Scientist: The target is an AraC family transcriptional regulator from the Terrabacteria group, possibly just one domain: MPNLAIDDVDSHPWDVLSVGTQYPPDTVLPYHRHRRAQLLYGSTGVMLVETQDGSWTVPTHQAVLIPAEVDHLVRFLDVTTWSLYIEPASVPWWPETCTVITVTPLLRELLKTADSFEIAEDMTAYQHHVFALILLELQRASAVPFEVPLPRETRLRQVCIDYLDGPELGLSNRDWAGQLQMSERSLDRVFRAQTGMSPAAWRTRARMLVGLRLLRSETITQVSERLGYSSPAAFSTAFSREIGRAPSSFQ

The starting binder is a nanobody: QVQLVESGGGLVQPGGSLRLSCAASGFTFDKSPMNWVRQPPGKGLEWVSGIMSDGGGSVYADSVEGRFTIIRDNDKKMVYLQMTSLKTEDTAVYYCAKDAEYDGRSPGSKLGHEGQGTQVTVSS

Co-folded model of the target and the binder:
């Protein structure tokens, strides 16, 4: 099926629509929004989702729940994706902000099955029950903390996005304060007010999210070196603290 | 119905600057991300830049990053593309778009209602 826009099918009476899309590596899906809530799942690779509120890293075996009517951008790092677009009234429990969840083996097989469901006039009983079970599994899914908040102020936001794209090793509060033409004290105050984190703590977490995406294609030793850690052990300790699981869990 | 009217194109020498404008009507502008796309001669549409509904974030294609700036004015329902350091490769018809479903890498990209576009020609 050619690249199908949700706006072309949004009015269809099914409460769940399955839309599969295949993107070339490193494709960026620009900022957009839609009426339906979205489940976005990649069978391979990593997806990066950005909204006004933050950035989410979605590795293999995870999916992201995207709220209805929220601007979002997606970067695809060598990914075949599937989406479900869901009537908001059918999922009143849907989170108000993007949430990364772990995809259990059952949910994975249900999603693969639903990927073959073509939009038609009538939903079969089989399709209905598969979609119903998917929604129950999503409601029960465990969230994972693969995210960082982003500031709303444009200049603060841009230095954060730049860091996530390529962390400059050794970058300090003094460097950011200079770039933003602020004192370090003002930077810390404003950054905490907008993100709930100190700039230094934010950069540490951002590096771990970068590490999460790199672990798909690089060894723990290689990622440790790229992120400027003195040893793989030091990297592993920091990673486990921030992500909640050891780096080996993502290889 | 959605209406987008582009203007500000023209003939410019390499290294020059232009500012494109897009007047929008027929939809809730301040709840819609906006984009610029372009169509070089004899080629398909190519995504250029996008901006969040509130102007809080913008994103650029690699080929224009650092040279182009997307700006919006929600009070006036306008989107702008400030272009600097123009290259002959930037020659294209430029369109603003409410929905840029694809970044220009996929065949048959579908865009919402588009205006006539504005021609930018970069020639020595």
């Amino acid at each position: 099926m050619p690249n199908l826009a949700i706006d072309d099918v949004d009015s269809h009476p099914w409460d769940v629509l399955s839309v599969g899309t295949q993107y070339p590596p490193d494709t960026v899906l620009p900022y957009h929004r839609h009426r339906r809530a979205q489940l976005l799942y990649g069978s391979t690779g990593v997806m990066l989702v950005e909204t006004q509120d933050g950035s989410w890293t979605v590795p293999t075996h995870q999916a992201v729940l995207i709220p209805a009517e929220v601007d979002h951008l997606v970067r695809f790092l060598d990914v075949t994706t599937w989406s479900l677009y869901i009537e908001p009234a059918s999922v009143p429990w849907w989170p108000e902000t993007c949430t990364v969840i772990t995809v259990t083996p059952l949910l994975r097989e249900l999603l693969k099955t639903a990927d073959s469901f073509e939009i038609a006039e009538d939903m079969t009983a089989y399709q209905h029950h598969v979609f119903a079970l998917i929604l129950l599994e999503l409601q029960r899914a465990s969230a994972v903390p693969f995210e960082v908040p982003l500031p709303r102020e444009t200049r603060l936001r841009q230095v954060c996005i730049d860091y996530l794209d390529g962390p400059e090793l050794g970058l300090s509060n003094r460097d950011w304060a200079g770039q933003l033409q602020m004192s370090e004290r003002s930077l810390d105050r404003v950054f905490r007010a907008q993100t709930g984190m100190s700039p230094a703590a934010w950069r540490t977490r951002a590096r771990m999210l970068v590490g999460l995406r790199l672990l798909r294609s690089e060894t723990i030793t290689q990622v440790s070196e790229r992120l400027g850690y003195s040893s793989p052990a030091a990297f592993s300790t920091a990673f486990s603290r921030e992500i909640g699981r050891a780096p080996s869990s993502f290889q | 119905q959605v209406q987008l009217v582009e203007s500000g194109g023209g003939l410019v020498q390499p290294g020059g600057s232009l500012r494109l404008s897009c007047a929008a009507s027929g939809f809730t502008f301040d709840k819609s991300p906006m984009n610029w796309v372009r169509q070089p001669p004899g080629k398909g549409l190519e995504w250029v830049s996008g901006i969040m509904s509130d102007g809080g974030g913008s994103v650029y294609a690699d080929s224009v990053e650092g040279r182009f700036t997307i700006i919006r004015d929600n009070d006036k329902k306008m989107v702008y593309l400030q272009m600097t350091s123009l290259k002959t490769e930037d020659t294209a018809v430029y369109y603003c778009a409410k929905d840029a479903e694809y970044d220009g890498r996929s065949p048959g990209s579908k865009l919402g209602h588009e205006g006539q576009g504005t021609q930018v020609t970069v020639s020595s």

How does it sit?

Colleague: Every structure and outcome here is computed, and none is measured. Numbering runs sequentially along each chain, with no antibody scheme. Binder Pro33, Trp47, Met52 and Val59 gather around target Pro30, Tyr31 and His32. Binder Ser53 hydrogen-bonds to target Arg33 and Asp71, while the long third binding loop reaches the target's N-terminal stretch.

Scientist: Binder Arg105 rests against target Thr27. Does Arg105Val make a better or a worse predicted binder?

Colleague: A far worse one. The variant has no reliable pose, so its contacts cannot explain the loss.

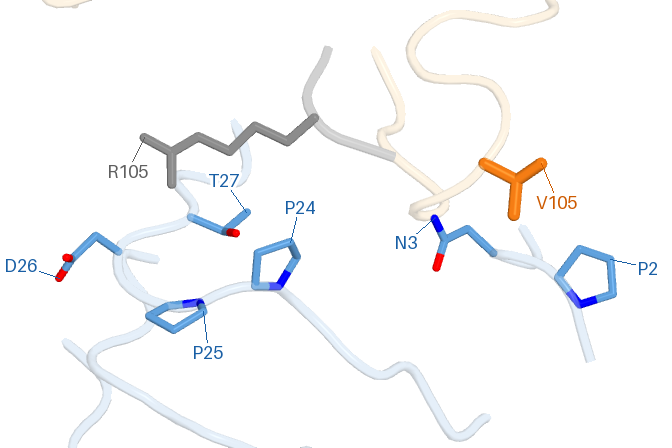
Arg105Val laid onto the earlier pose, with the old side chain gray, the new one orange and target residues, including Pro24 and Thr27, blue. Dashes in these pictures mark polar contacts in a single prediction; the text counts only contacts that most of the models share.

Scientist: Binder Asp54 hydrogen-bonds to target Gln52. Following Asp54Asn, how does binding compare with the running best?

Colleague: It is predicted to bind better, and the swap is kept. Asparagine preserves that bond with a similar shape, so shedding the negative charge may be what helps.

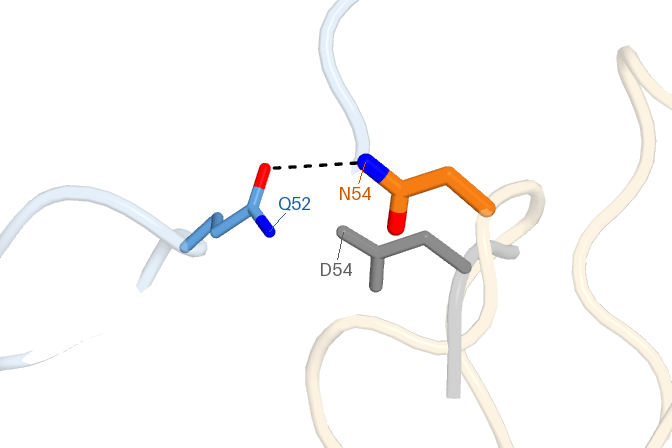
Asp54Asn beside target Gln52.

Scientist: Binder Gly57 only grazes target Tyr31 and Arg157. How does Gly57Thr change affinity?

Colleague: It lowers predicted affinity sharply. Threonine lies against target Arg157, and binder Pro33 gains contact with target Arg33. Despite that, a branched side chain may fit poorly where glycine left room and flexibility.

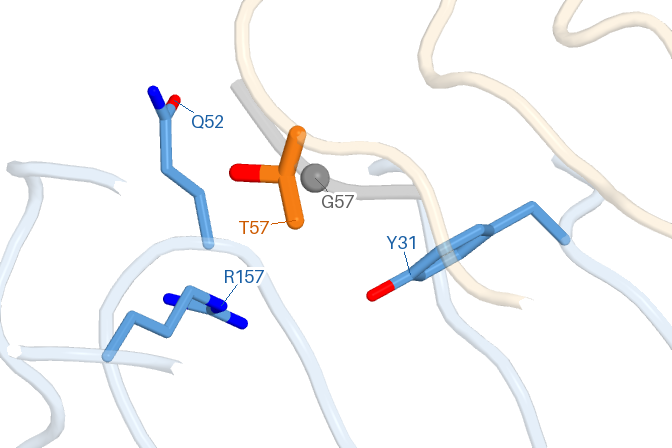
Gly57Thr with target Tyr31, Gln52 and Arg157.

Scientist: Binder Ser109 has no lasting contact with the target. Would Ser109Tyr bind any differently from the running best?

Colleague: Yes, more strongly in the prediction, so it joins Asp54Asn. Tyrosine leans on target Pro30 and hydrogen-bonds to the backbone of target Val28. The pose shifts, bringing binder Trp47 against target Val28 and binder Tyr102 against target Pro24. Covering the nonpolar ring of target Pro30 plausibly contributes.

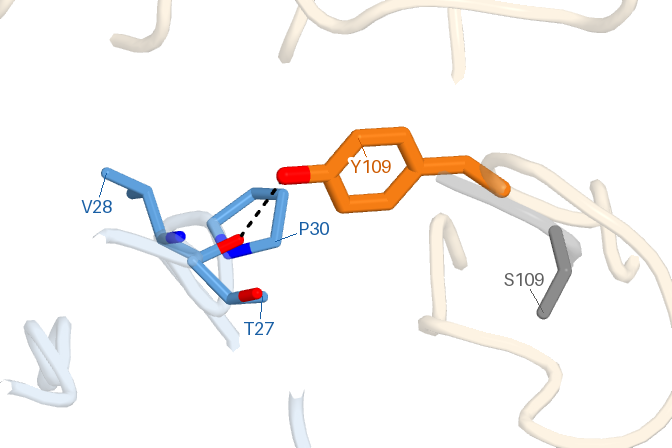
Ser109Tyr with target Thr27, Val28 and Pro30.

Scientist: That tyrosine now holds target Val28 and Pro30. True or false: Tyr109Leu would favor binding.

Colleague: False; predicted binding is about the same, and tyrosine stays. Leucine loses the hydrogen bond but still covers target Pro30. Binder Asn35 also reaches that proline, and binder Trp47 meets target Leu73. Packing seems to matter more here than the bond.

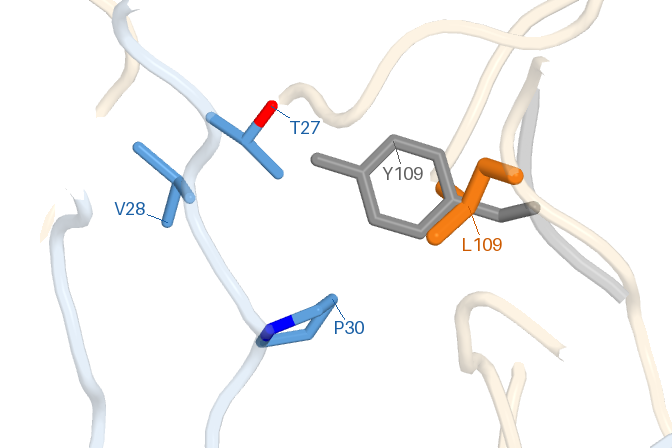
Tyr109Leu with target Thr27, Val28 and Pro30.

Scientist: Binder Glu101 now just brushes target Ala5. Does the Glu101Phe variant retain less affinity than the running best?

Colleague: No, its computed affinity is similar, and glutamate stays. The ring settles against target Ala5, which perhaps offers too little surface to matter.

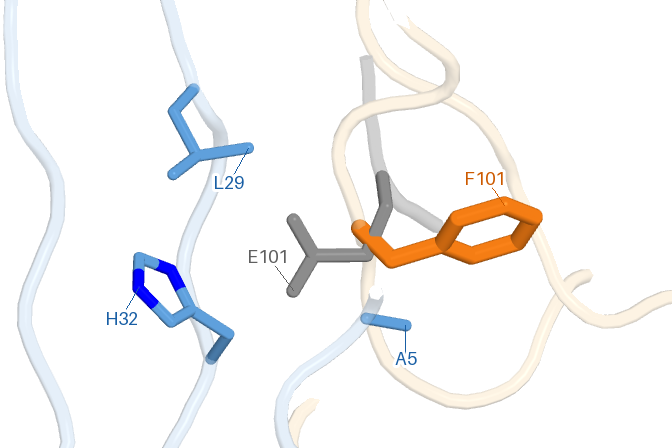
Glu101Phe with target Ala5, Leu29 and His32.

Scientist: In the current pose, binder Arg105 has no consistent target partner. Does Arg105Phe make a better or a worse binder?

Colleague: Neither; it is predicted to be comparable, so arginine remains. Phenylalanine meets target Met1 and Pro2, but a possibly mobile chain end may make a poor anchor.

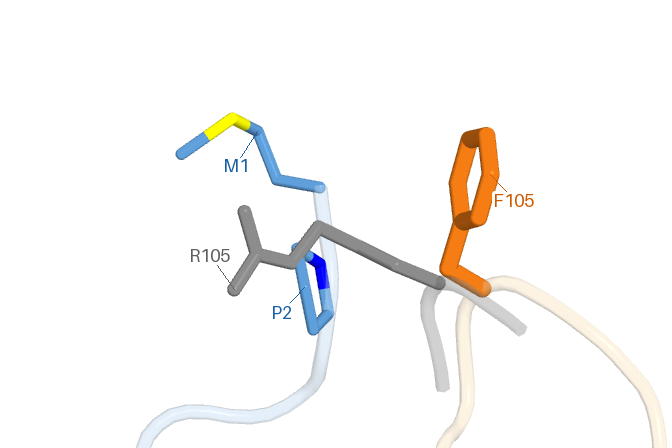
Arg105Phe beside target Met1 and Pro2.

Scientist: Binder Met52 lies against target Tyr31, Thr51 and Gln52. Following Met52Gly, how does binding compare?

Colleague: It is modelled to bind comparably, and methionine stays. Glycine hardly reaches target Tyr31 and Asp71, but other residues may compensate. Binder Asn35 and the backbone of binder Gly57 engage target Tyr31, while binder Trp47 meets target Leu73.

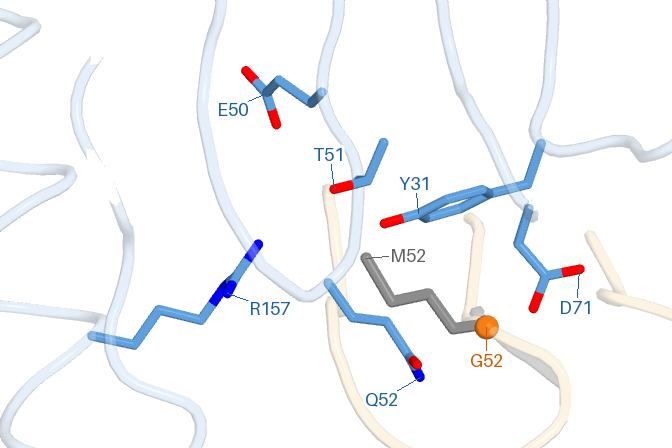
Met52Gly with target Tyr31, Thr51, Gln52 and Asp71.

Scientist: Binder Gly50 lightly touches target Tyr31. How does Gly50Glu change affinity?

Colleague: It is expected to lower it greatly. No dependable pose emerges, so I can only suggest that a larger, charged side chain is hard to bury there.

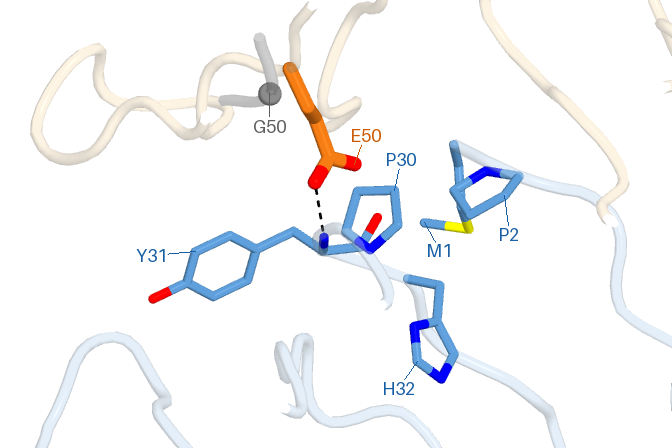
Gly50Glu with target Pro30, Tyr31 and His32.

Scientist: Binder Tyr102 nestles against target Tyr23, Pro24 and Thr27. Would Tyr102Phe bind any differently?

Colleague: No, essentially no differently in the prediction, and tyrosine remains. Phenylalanine keeps the same partners, suggesting that the hydroxyl is dispensable. Elsewhere, binder Glu65 comes near the like-charged target Asp165.

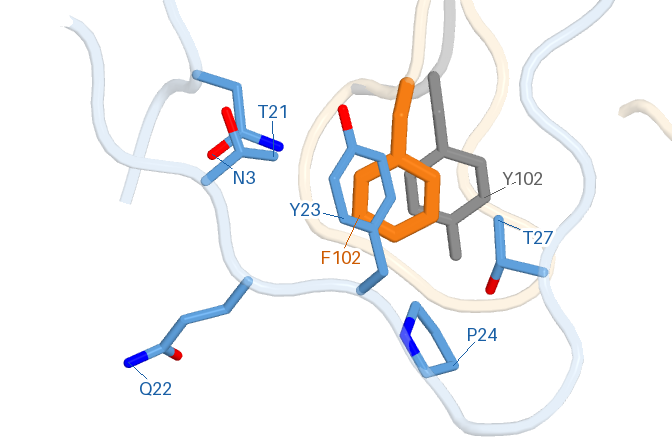
Tyr102Phe with target Tyr23, Pro24 and Thr27.

Scientist: Binder Pro33 fits against target Tyr31, His32 and Asp71. True or false: Pro33Ala would favor binding.

Colleague: False; it is predicted to disfavor binding strongly. Of those partners, alanine keeps only Tyr31. The proline ring probably fills this spot and may also steady its loop.

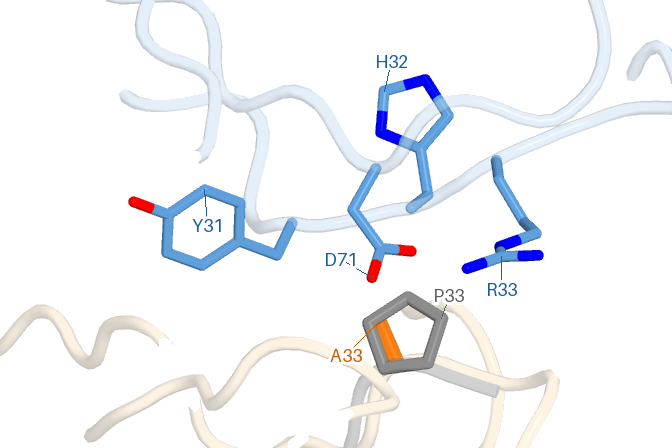
Pro33Ala with target Tyr31, His32, Arg33 and Asp71.

Scientist: Binder Gly108 makes no sustained target contact. Does the Gly108Thr variant retain less affinity?

Colleague: No, predicted affinity is about the same, and glycine stays. Threonine finds no steady partner either, which likely explains the result.

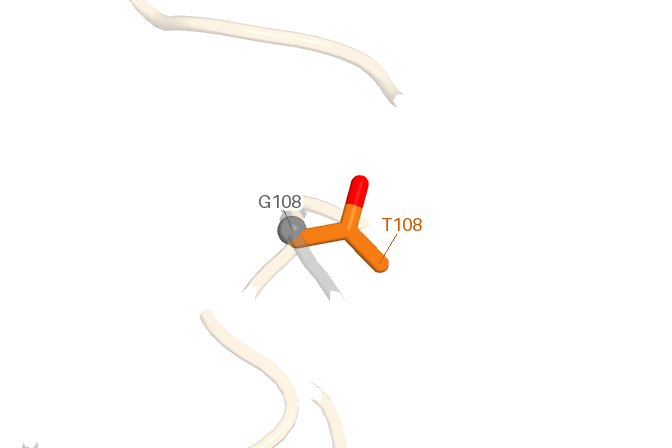
Gly108Thr, with no target residue close enough to draw.

Scientist: Binder Gly57 still skims target Tyr31 and Arg157. Does Gly57Ser make a better or a worse binder?

Colleague: Neither; modelled binding is comparable, so glycine remains. Serine hydrogen-bonds to target Tyr31 and Glu50, while binder Glu101 nears the like-charged target Asp8. Being unbranched, serine may fit where threonine struggles, with its bonds merely replacing those to water.

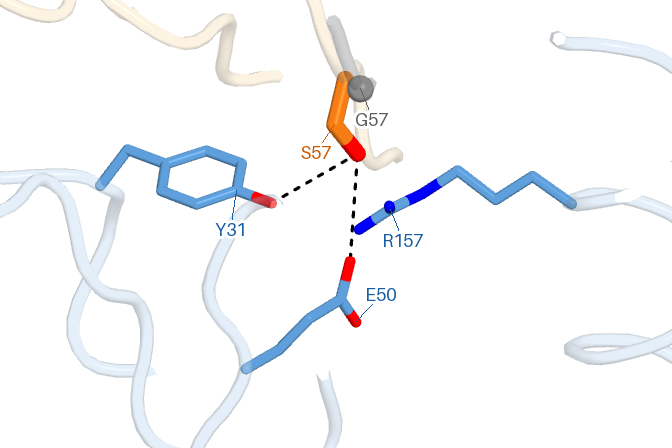
Gly57Ser with target Tyr31, Glu50 and Arg157.

Scientist: Binder Ala100 scarcely reaches target Pro30. Following Ala100Val, how does binding compare with the running best?

Colleague: It is predicted to bind better, and the swap is kept. Valine presses against target Pro30, and binder Tyr109 now also packs against target Val28. The snugger nonpolar fit seems to outweigh any repulsion as binder Glu65 and Glu101 approach target Asp165 and Asp8, respectively.

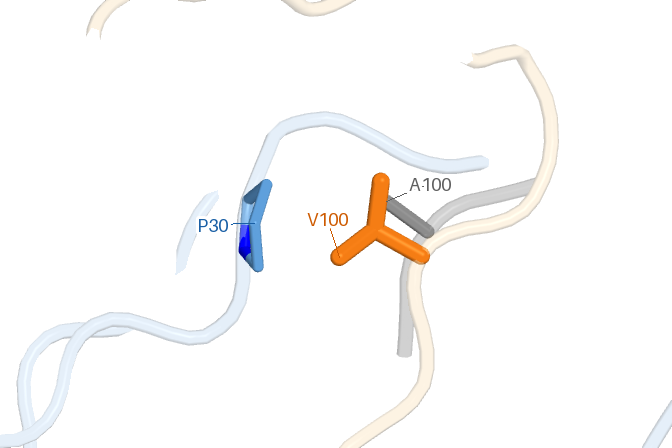
Ala100Val beside target Pro30.

Scientist: Binder Met52 now contacts target Tyr31, Thr51, Gln52 and Asp71. How does Met52Ile change affinity?

Colleague: It is expected to leave it about unchanged, and methionine stays. Isoleucine keeps all those partners except Thr51, consistent with a tolerant position. Binder Glu101 also nears the like-charged target Asp7.

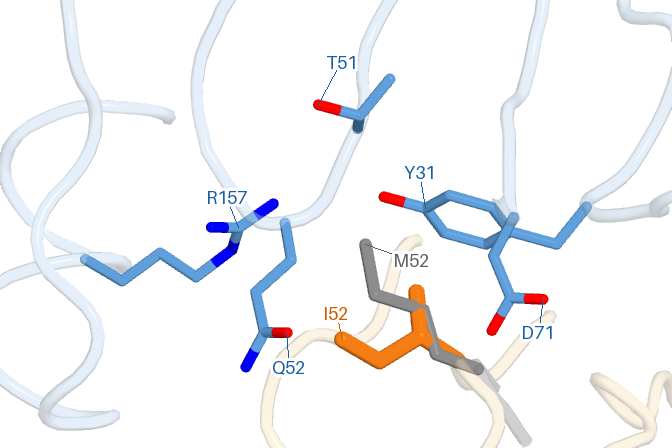
Met52Ile with target Tyr31, Thr51, Gln52 and Asp71.

Scientist: Which design is best overall?

Colleague: Asp54Asn+Ala100Val+Ser109Tyr, which has a confidently modelled interface and is predicted to bind far better than the start: QVQLVESGGGLVQPGGSLRLSCAASGFTFDKSPMNWVRQPPGKGLEWVSGIMSNGGGSVYADSVEGRFTIIRDNDKKMVYLQMTSLKTEDTAVYYCAKDVEYDGRSPGYKLGHEGQGTQVTVSS

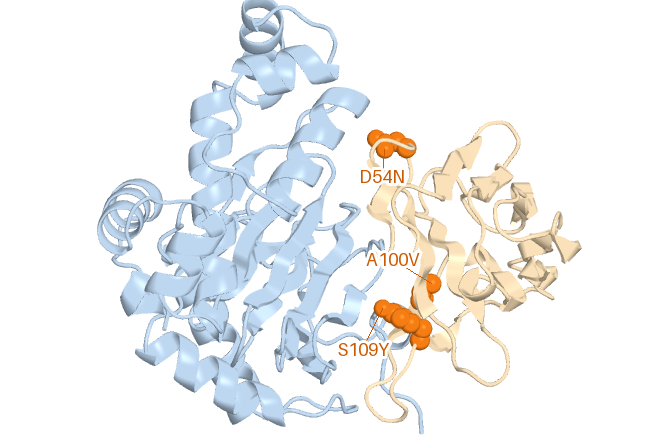
The whole final complex, with the target pale blue, the binder pale orange and side chains that differ from the start as orange spheres.

Scientist: So what does this target want from a binder?

Colleague: The predictions favor close nonpolar packing along target Val28 to His32. On the binder, that means proline at 33, valine at 100 and a large side chain such as tyrosine or leucine at 109. They also favor neutral asparagine at 54, facing target Gln52. Either aromatic ring tried at binder 102 serves against target Tyr23 and Pro24. Binder Trp47, Ser53 and Val59 make contacts too, though no swap tests them.

The swaps to avoid are alanine at binder 33, glutamate at 50, threonine at 57 and, at least in the starting design, valine at 105. Binder positions 52, 101 and 108 tolerate the swaps tried, and extra packing against the target's N-terminal stretch brings no predicted gain.